# Tuning an antibody against a MaoC/PaaZ domain protein

The starting design is an antibody Fv, a pair of heavy and light variable domains, sitting across the strands of a MaoC/PaaZ C-terminal domain-containing protein from Actinomycetes.

Target: MTHGATGLGSYEAWAELQAGTVLPSVTLEVTEQTVILVPVSTWDLFPGHHSPAYARSQGQPDMYLNTIALQGFVDRAITDHLGPDAWVRRRKIAMVDSVYPGDEIRGTATILAVRRGGESVEVDATVEVSTDRGVAVRAESTTHRYRSQ

Starting design: VH: DVQLQESGPSLVKPSQTLSLTCSVTGDSISDDENSWIRKFPGNRLEYMGYVDPDGDTYYNPSLKSRISITRDTSKNQYYLDLNSVTTEDTATYYCANDENEYWGQGTLVTVSA VL: DIVLTQSPATLSVTPGNSVSLSCRASQSVEQALHWYQQKSHESPRLLIKFASMSLSGIPSRFSGSGSGTDFTLSINSVETEDFGMYFCQQSNDYHRTFGGGTKLEIK

Predicted starting complex, target first:
């Protein structure tokens, strides 16, 4: 995936992407540890992300993933397929539903447009993150790839 | 909750520089694109240019020799400078951000002697 | 430059009827085509992005379709507040361009 003209990891493969292309999904099994580790590591100490009792007092069925964790997963839906030289320039994320321990999340990117410059390619995409209950996150991204020297 | 407000002169003389400010509240200008768009008499819209979240600028080729878009993230403002104006630059100038989901109210700039 | 040609230039309609506005691009813009409404003395308002994506706060009677070079904005059951100018705009190129507009007016 990250080498040559036959994979999506090359500049040439990015330049050949087409609107309407659906990238392979990425998945993640969400555990209690998954939910707790990102907020602790990023100083997001809001109790909804680590205390089930607090979350239930606020109307949630359990503690839930924070926005930072979901932003990272959205980016993975693009960068896992487009290689380490991809740069997510812009993301816009809408939280539709919460994600809880025990869920499996699936991230799927759809290409909307590809802008081709002399030294770079820029890709607009949507990303949907879903659980068994339906869509949890809708996102839009703009991702850049510079031509390697 | 995101609000944009254009400010600057309403009258500019030919050959001078038109300078406008867009003040943004409710979100950081470094998170999105920040654009300048103008409307001429006769209902024609022109995309003048934009600055992306990384600070890179993209200009309309017809304006490239005269236009500069800059920003000050500490003030949450971005700016338009258009050099060497003529009467053909008379228009209503809009700032817009977040891929043009949010717009200022517009400011009419007249270029005349 | 990518030229966007909107037709018709003026469209007269009785409220309650449905209309379709056309935008044609001089070359493919894939799905990077956006629709705006502008009423007198107001700023432009984004109605549809990326050909068909809905936005929060926009009435469901507005919908968009198309890809490549041919795009349509549909207004189902036009209401009196819908009269005004409609513009398409492409972002497939770094040099973004607008169409010339369609004026929607009361018949």
């Amino acid at each position: 995936m990250t080498h040559g003209a036959t994979g999506l990891g090359s500049y040439e493969a990015w330049a050949e992407l087409q609107a309407g292309t659906v990238l392979p999904s990425v998945t993640l099994e969400v555990t209690e540890q998954t939910v707790i580790l990102v907020p602790v590591s990023t100083w997001d100490l809001f109790p909804g992300h680590h205390s089930p009792a607090y979350a239930r007092s606020q109307g949630q069925p359990d503690m839930y993933l924070n926005t930072i964790a979901l932003q990272g997963f959205v980016d993975r839906a693009i960068t896992d397929h487009l290689g380490p030289d991809a740069w997510v320039r812009r993301r816009k994320i809408a939280m539709v539903d919460s994600v809880y321990p025990g869920d499996e999340i699936r991230g799927t990117a759809t290409i909307l447009a590809v802008r081709r410059g002399g030294e770079s390619v820029e890709v607009d995409a949507t990303v949907e993150v879903s659980t068994d209950r339906g869509v949890a996150v809708r996102a839009e991204s703009t991702t850049h790839r510079y031509r390697s020297q | 909750d995101v609000q944009l407000q254009e400010s600057g002169p309403s009258l500019v003389k030919p050959s001078q520089t038109l300078s406008l400010t867009c003040s943004v509240t409710g979100d950081s200008i470094s998170d999105d694109e920040n654009s300048w768009i103008r409307k001429f008499p006769g209902n024609r819209l022109e995309y003048m240019g934009y600055v992306d979240p990384d600070g890179d600028t993209y200009y309309n080729p017809s304006l490239k020799s005269r236009i500069s878009i800059t920003r000050d993230t500490s003030k949450n403002q971005y700016y338009l400078d258009l050099n060497s104006v003529t009467t053909e630059d008379t228009a209503t100038y809009y700032c817009a951000n977040d891929e043009n989901e949010y717009w200022g109210q517009g400011t009419l700039v007249t270029v005349s002697a | 430059d990518i030229v966007l040609t909107q037709s018709p230039a003026t469209l007269s309609v009785t409220p309650g009827n449905s209309v379709s506005l056309s935008c044609r691009a001089s070359q493919s813009v894939e799905q990077a085509l956006h629709w705006y409404q502008q009423k007198s003395h107001e700023s432009p308002r984004l109605l549809i992005k990326f050909a068909s994506m809905s936005l929060s706060g926009i009435p469901s009677r507005f919908s968009g379709s198309g890809s490549g070079t041919d795009f349509t904005l549909s207004i189902n059951s036009v209401e009196t507040e819908d009269f005004g100018m409609y513009f398409c705009q492409q972002s497939n190129d770094y040099h973004r361009t607008f169409g010339g507009g369609t004026k929607l007016e009361i018949k």

Numbering runs sequentially along each chain. Binder residues are always marked heavy or light, and all others belong to the target.

The heavy chain meets a basic patch with acidic side chains. Heavy Asp52, Asp54 and Asp56 form salt bridges with the target's Arg89, while heavy Asp32, Asp98, Glu99 and Glu101 between them engage its Arg90 and Lys92. The light chain covers more mixed ground, including Ala19 and the stretch from Leu112 to Arg116. Every structure and outcome here is computed, and none has been confirmed by experiment.

Each design modifies the best one so far, called the parent.

## 1. Heavy Asp56 and light Asp93

Asparagine goes in place of heavy Asp56, which pairs with Arg89, and glutamate in place of light Asp93, which grazes Arg115. Binding is predicted to deteriorate, so the parent stays. Heavy Asn56 hydrogen-bonds to Tyr146 instead, and Arg89 loses both that salt bridge and a hydrogen bond from heavy Tyr58, a plausible source of the decline.

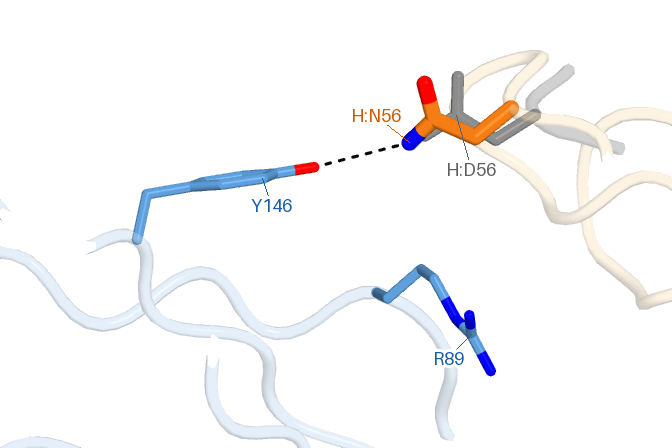
Asparagine (orange) in place of heavy Asp56 (gray), with the target's Arg89 and Tyr146 in blue. The close-ups each come from a single predicted structure, whose polar contacts are dashed; only those that persist from model to model count as bonds in the text.

## 2. Heavy Glu101, light Ser91 and light Asp93

Leucine replaces heavy Glu101, a partner of Lys92. Phenylalanine replaces light Ser91, whose backbone bonds to Arg115, and glutamate replaces the peripheral light Asp93. In the model, this variant behaves as a severely compromised binder and is dropped. No reliable pose emerges, so a lost salt bridge and crowding near Arg115 are only guesses.

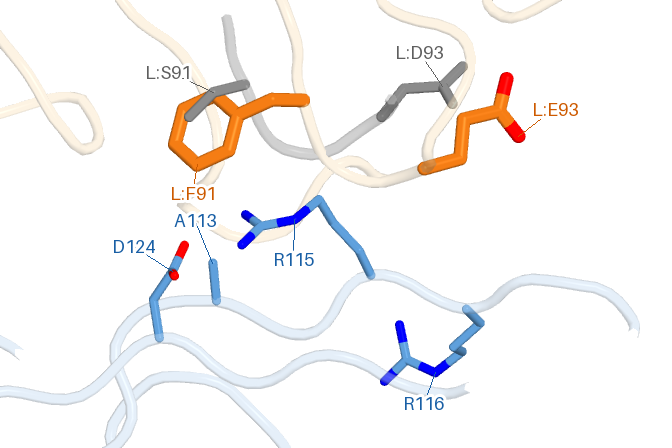
Phenylalanine in place of light Ser91 and glutamate in place of light Asp93, with Ala113, Arg115, Arg116 and Asp124.

## 3. Light Glu30

Glutamine goes in place of light Glu30, which rests against Ala19 and Ala113, bonds to the Val114 backbone and pairs with Arg116. Benchmarked against the parent, the design ranks higher for predicted binding and becomes the new parent. Light Gln30 gives up the salt bridge but adds a hydrogen bond to the Ala19 backbone. An amide can donate hydrogen bonds as well as accept them, which probably suits this exposed backbone.

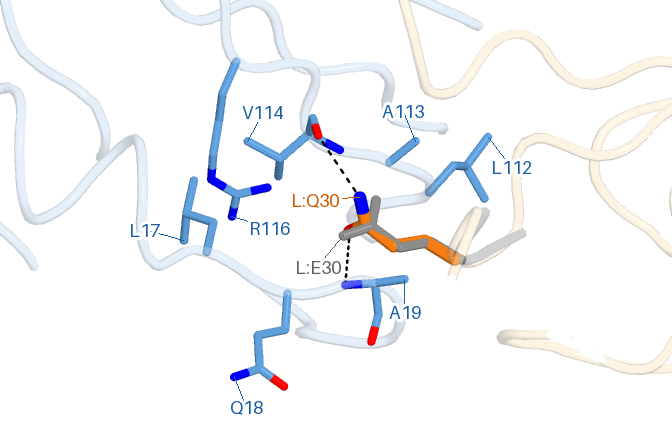
Glutamine in place of light Glu30, with Ala19, Ala113, Val114 and Arg116.

## 4. Heavy Glu99

Proline replaces heavy Glu99, which forms a salt bridge with Arg90 but lies near the acidic Asp124 and Glu140. With proline, predicted binding likely ranks alongside that of the parent, which stays. Heavy Pro99 still leans on Arg90, and the lost attraction may be offset by relief from repulsion.

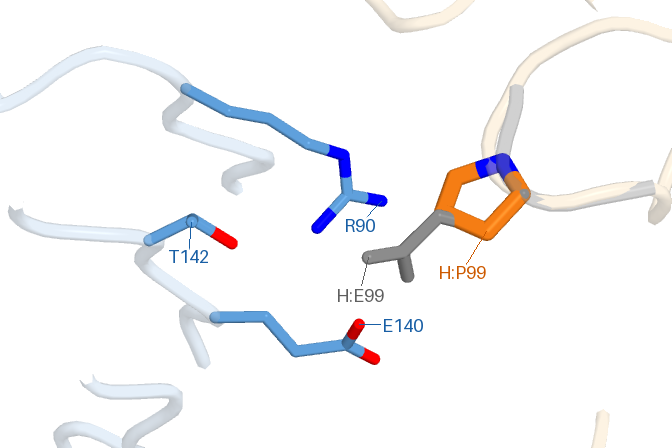
Proline in place of heavy Glu99, with Arg90, Glu140 and Thr142.

## 5. Light Phe50 and Asn92

Glutamine replaces light Phe50, which lies against Leu112 and Asp124, and tryptophan replaces light Asn92, which skims Ala113 through Arg115. Given this pair, the model expects sharply diminished binding, and neither is kept. The pose is uncertain. Losing an aromatic contact could be responsible, as could adding a bulky ring beside the strand.

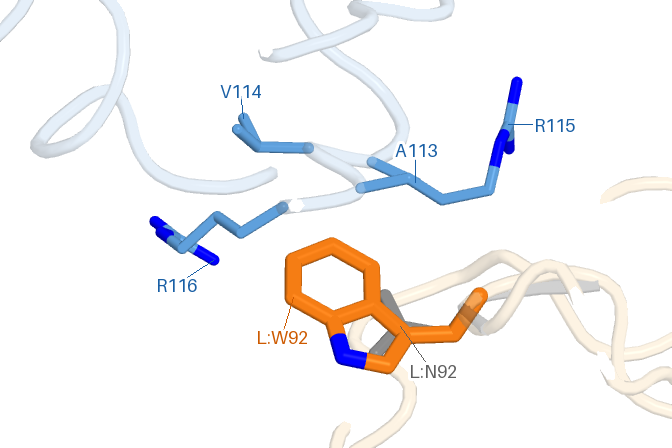
Tryptophan in place of light Asn92, overlaid on the parent's pose, with Ala113 through Arg116.

## 6. Heavy Asp54, light Asn92 and light Tyr94

Phenylalanine replaces heavy Asp54, which bonds to Trp87 and pairs with Arg89. Valine replaces the loosely engaged light Asn92, and phenylalanine replaces light Tyr94, which contacts Arg115, Gly117 and Glu122. Predicted binding improves, and all three carry forward.

Heavy Phe54 lies against Trp87, Val88 and Arg89, light Phe94 extends its reach to Arg116 and His144, and light Val92 stays marginal. Broader packing may outweigh the lost polar bonds, though no single substitution can be credited.

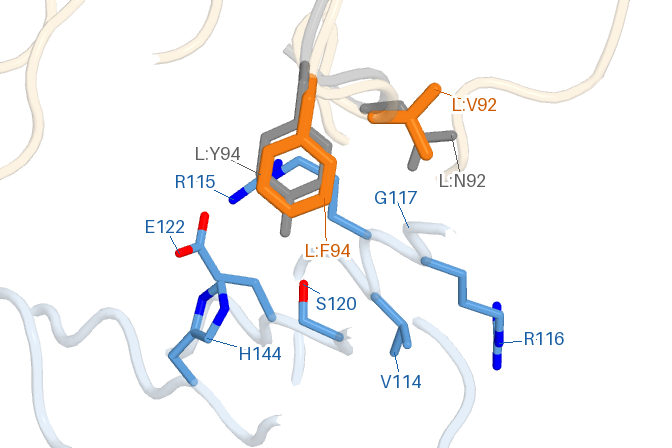
Phenylalanine in place of light Tyr94 and valine in place of light Asn92, with Val114 through Gly117, Glu122 and His144.

## 7. Heavy Asp31, heavy Glu99 and light Asp93

Glutamate replaces heavy Asp31 at the fringe of Arg90, serine replaces heavy Glu99, which pairs with that arginine, and tryptophan replaces light Asp93 near Arg115. The variant is modelled as a weaker binder and set aside. Heavy Ser99 hydrogen-bonds to Arg90, while the other two hardly engage. Heavy Asp98 also loses its salt bridge to Arg90, so a looser hold on that residue may be the cost.

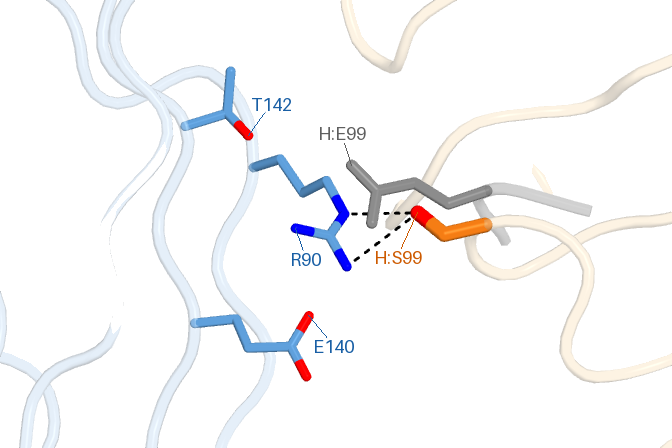
Serine in place of heavy Glu99, with Arg90, Glu140 and Thr142.

## 8. Heavy Glu99 and light Gln31

Glutamine goes in place of heavy Glu99, beside Arg90, and leucine in place of light Gln31, which in this parent only brushes Ala19, Gly20 and Leu112. Against the parent, this design ranks higher for predicted binding, and both substitutions are kept.

Heavy Gln99 hydrogen-bonds to Arg90 without bringing a negative charge near Asp124 and Glu140. Light Leu31 settles against Ala19 and Leu112, making a backbone hydrogen bond with the latter. Either change could explain the gain, which comes despite some lost contacts elsewhere.

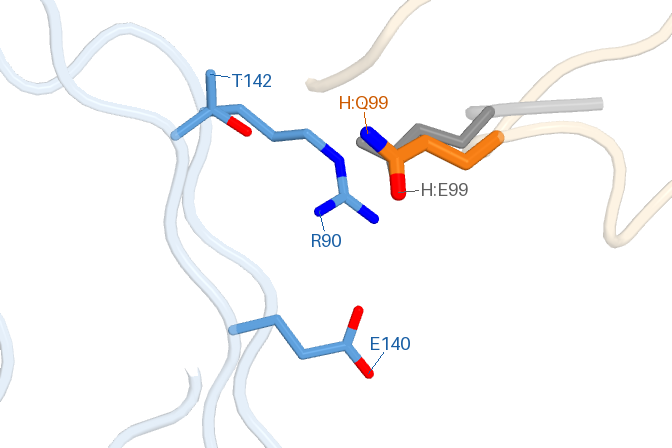
Glutamine in place of heavy Glu99, with Arg90, Glu140 and Thr142.

## 9. Heavy Asp31 and Tyr58

Asparagine replaces heavy Asp31 and histidine replaces heavy Tyr58, residues that just reach Arg90 and His144 respectively. With these, the design likely sits level with the parent in predicted binding and is not adopted. Heavy Asn31 remains peripheral and heavy His58 finds no lasting contact, suggesting that little rests on either position.

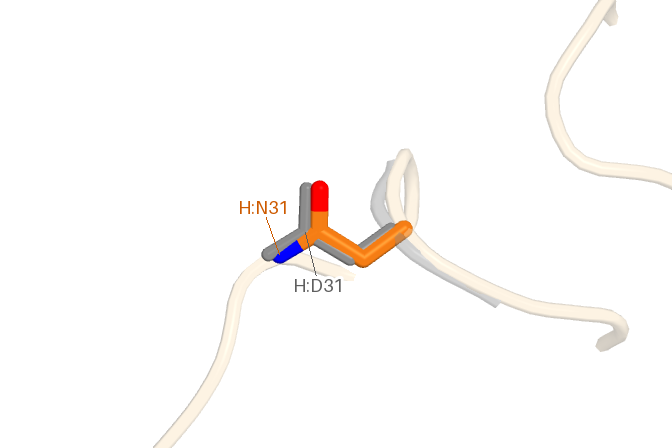
Asparagine in place of heavy Asp31, with no target residue close enough to draw.

## 10. Heavy Ser30 and Asp31

Threonine replaces heavy Ser30, which has no stable target contact, and asparagine again replaces heavy Asp31 near Arg90. Given both, the model expects unaltered binding, and the parent stands. Heavy Thr30 stays disengaged and heavy Asn31 only grazes Arg90 and Arg91, probably too faintly to matter.

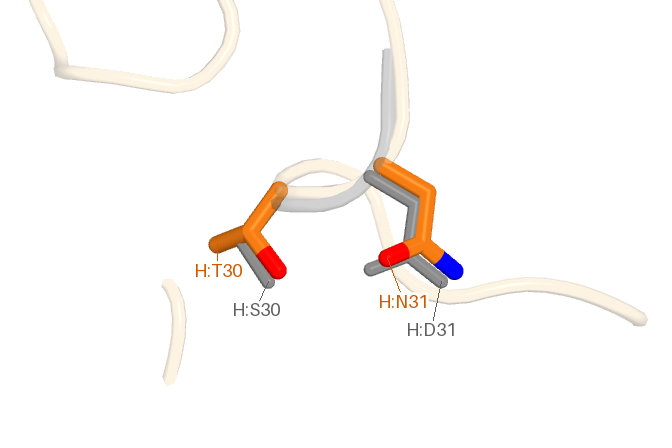
Threonine and asparagine in place of heavy Ser30 and Asp31, with no target residue in drawing range.

## 11. Heavy Asp31

Asparagine in place of heavy Asp31, at the edge of Arg90, now comes alone. Predicted binding remains comparable, so the parent is retained. The contact stays slight, which suggests that this acid contributes little despite the basic patch nearby.

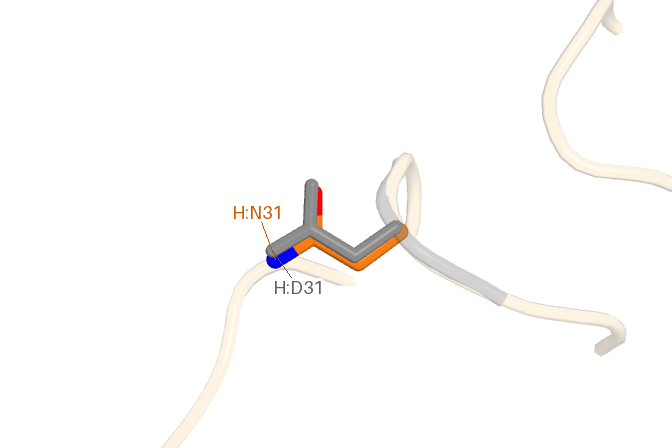
Asparagine alone in place of heavy Asp31, with no target residue near enough to show.

## 12. Light Leu55

Valine replaces light Leu55, which makes no persistent contact with the target. The variant behaves as the parent's equal in the model and is not kept. Light Val55 finds no partner either, the likely reason nothing changes.

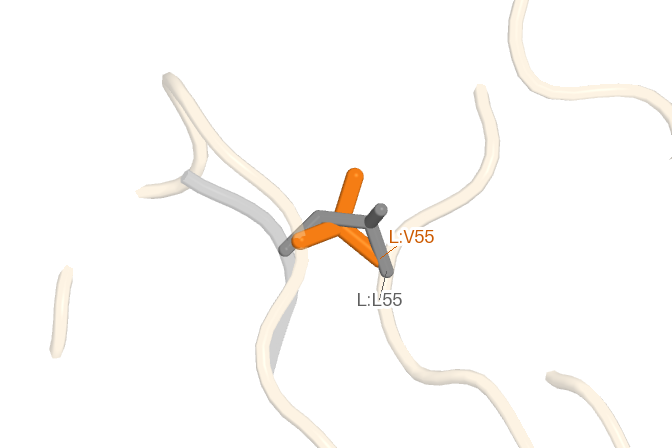
Valine in place of light Leu55, with no target residue close enough to draw.

## 13. Light Gln30 and Phe94

Tyrosine replaces light Gln30, which touches Ala19 and bonds to the Val114 backbone. Leucine replaces light Phe94, which rests on Arg115 and Glu122. Compared with the parent, the design ranks far lower for predicted binding and is discarded. Without a dependable pose the cause is unclear, although both substitutions remove side chains with established contacts.

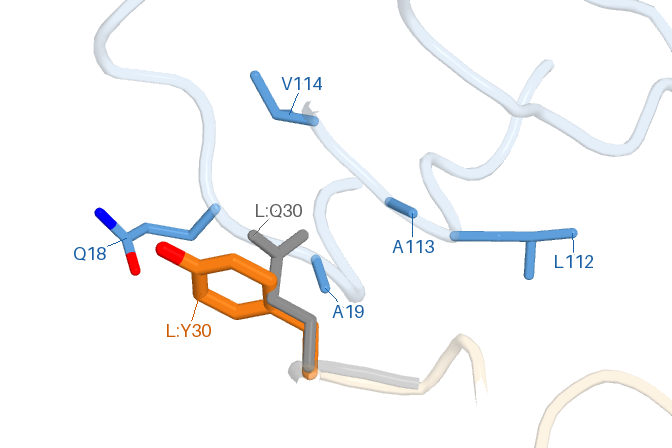
Tyrosine in place of light Gln30, overlaid on the parent's pose, with Gln18, Ala19 and Leu112 through Val114.

## 14. Heavy Pro53, light Lys49 and light Ser91

Isoleucine replaces heavy Pro53, which lies against Arg89 and Arg90. Threonine replaces light Lys49, the partner of Glu140, and aspartate replaces light Ser91, whose backbone bonds to Arg115. With all three, predicted binding likely falls far below the parent's, and none is kept.

Light Asp91 gains a salt bridge to Arg115, but light Thr49 scarcely reaches Glu140. Heavy Ile53 touches only Arg89, which swaps heavy Asp56 for heavy Glu33 as a partner, and heavy Gln99 loses its bond to Arg90. The new charge pairs apparently cannot offset this disruption.

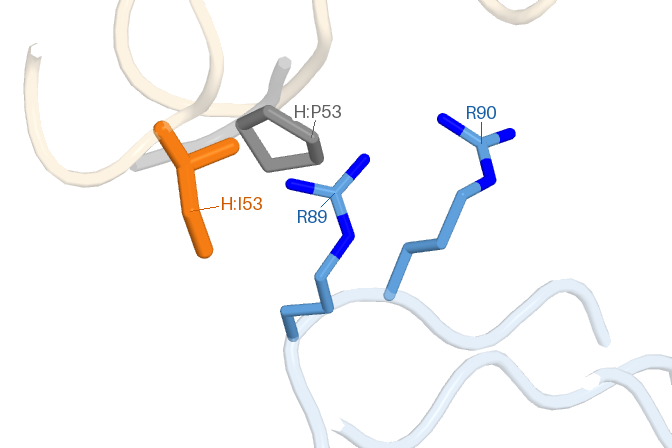
Isoleucine in place of heavy Pro53, with Arg89 and Arg90.

## 15. Heavy Tyr58 and Gln99

Alanine replaces heavy Tyr58, at the margin of His144, and arginine replaces heavy Gln99, which hydrogen-bonds to Arg90. Given these substitutions, the model expects much the same binding, and the parent stays. Heavy Arg99 pairs with Asp124 and bonds to Thr142, but its charge sits near Arg90 and Arg115, so gains and penalties may cancel.

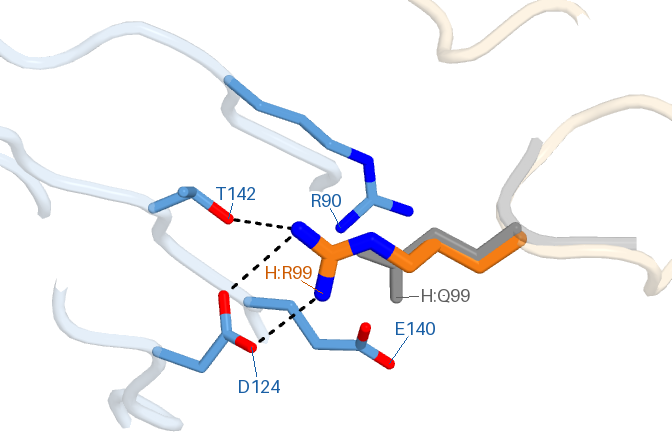
Arginine in place of heavy Gln99, with Arg90, Asp124, Glu140 and Thr142.

## 16. Heavy Asp98, light Ser91 and light Phe94

Tyrosine replaces heavy Asp98, which bridges Arg90 and Lys92. Phenylalanine replaces light Ser91, bonded to Arg115, and lysine replaces light Phe94, which covers Arg115 and Glu122. Predicted binding deteriorates steeply, and the parent remains.

Heavy Tyr98 bonds to Asp124 and Thr142 but cannot make the salt bridges. Light Phe91 keeps the backbone bond, while light Lys94 disengages, perhaps repelled by Arg115. Losses on both chains probably contribute.

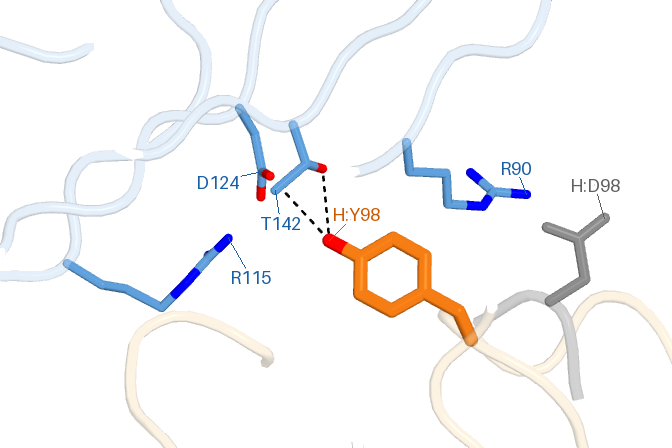
Tyrosine in place of heavy Asp98, with the parent overlaid on the new pose beside Arg90, Arg115, Asp124 and Thr142.

## What this target wants

Design 8 is the best overall, with predicted binding far above the start. It carries heavy Phe54 and Gln99 together with light Gln30, Leu31, Val92 and Phe94.

Final design: VH: DVQLQESGPSLVKPSQTLSLTCSVTGDSISDDENSWIRKFPGNRLEYMGYVDPFGDTYYNPSLKSRISITRDTSKNQYYLDLNSVTTEDTATYYCANDQNEYWGQGTLVTVSA VL: DIVLTQSPATLSVTPGNSVSLSCRASQSVQLALHWYQQKSHESPRLLIKFASMSLSGIPSRFSGSGSGTDFTLSINSVETEDFGMYFCQQSVDFHRTFGGGTKLEIK

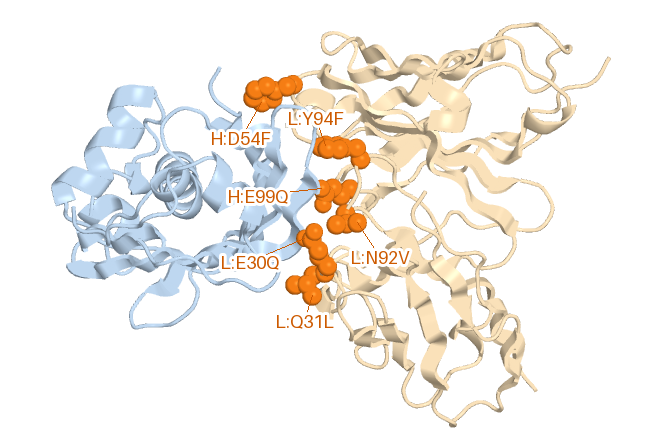
The final complex, with the target pale blue, the binder pale orange and side chains that differ from the start as orange spheres.

The predictions favor keeping acids at heavy 32, 52, 56, 98 and 101, facing Arg89, Arg90 and Lys92. Not every salt bridge is needed, however. Heavy 54 accepts phenylalanine, and heavy 99, lying between opposite charges, accommodates several side chains, with neutral glutamine in the best design.

On the light chain, they favor an amide at light 30 for the target's backbone, the only gain traced to a single substitution. The best design also sets nonpolar side chains at light 31, 50 and 53 around Leu112, an aromatic ring at light 94 against Arg115 and Glu122, and light Lys49 opposite Glu140.

The modest changes tried at heavy 30 and 31 and light 55 make little predicted difference, as does replacing heavy Tyr58. The predictions disfavor large rings at light 30, 91 or 92, losing the rings at light 50 or 94, and replacing heavy Pro53, light Lys49 or the acids at heavy 56, 98 and 101. Each of those warnings comes from combined substitutions, so the individual costs remain uncertain.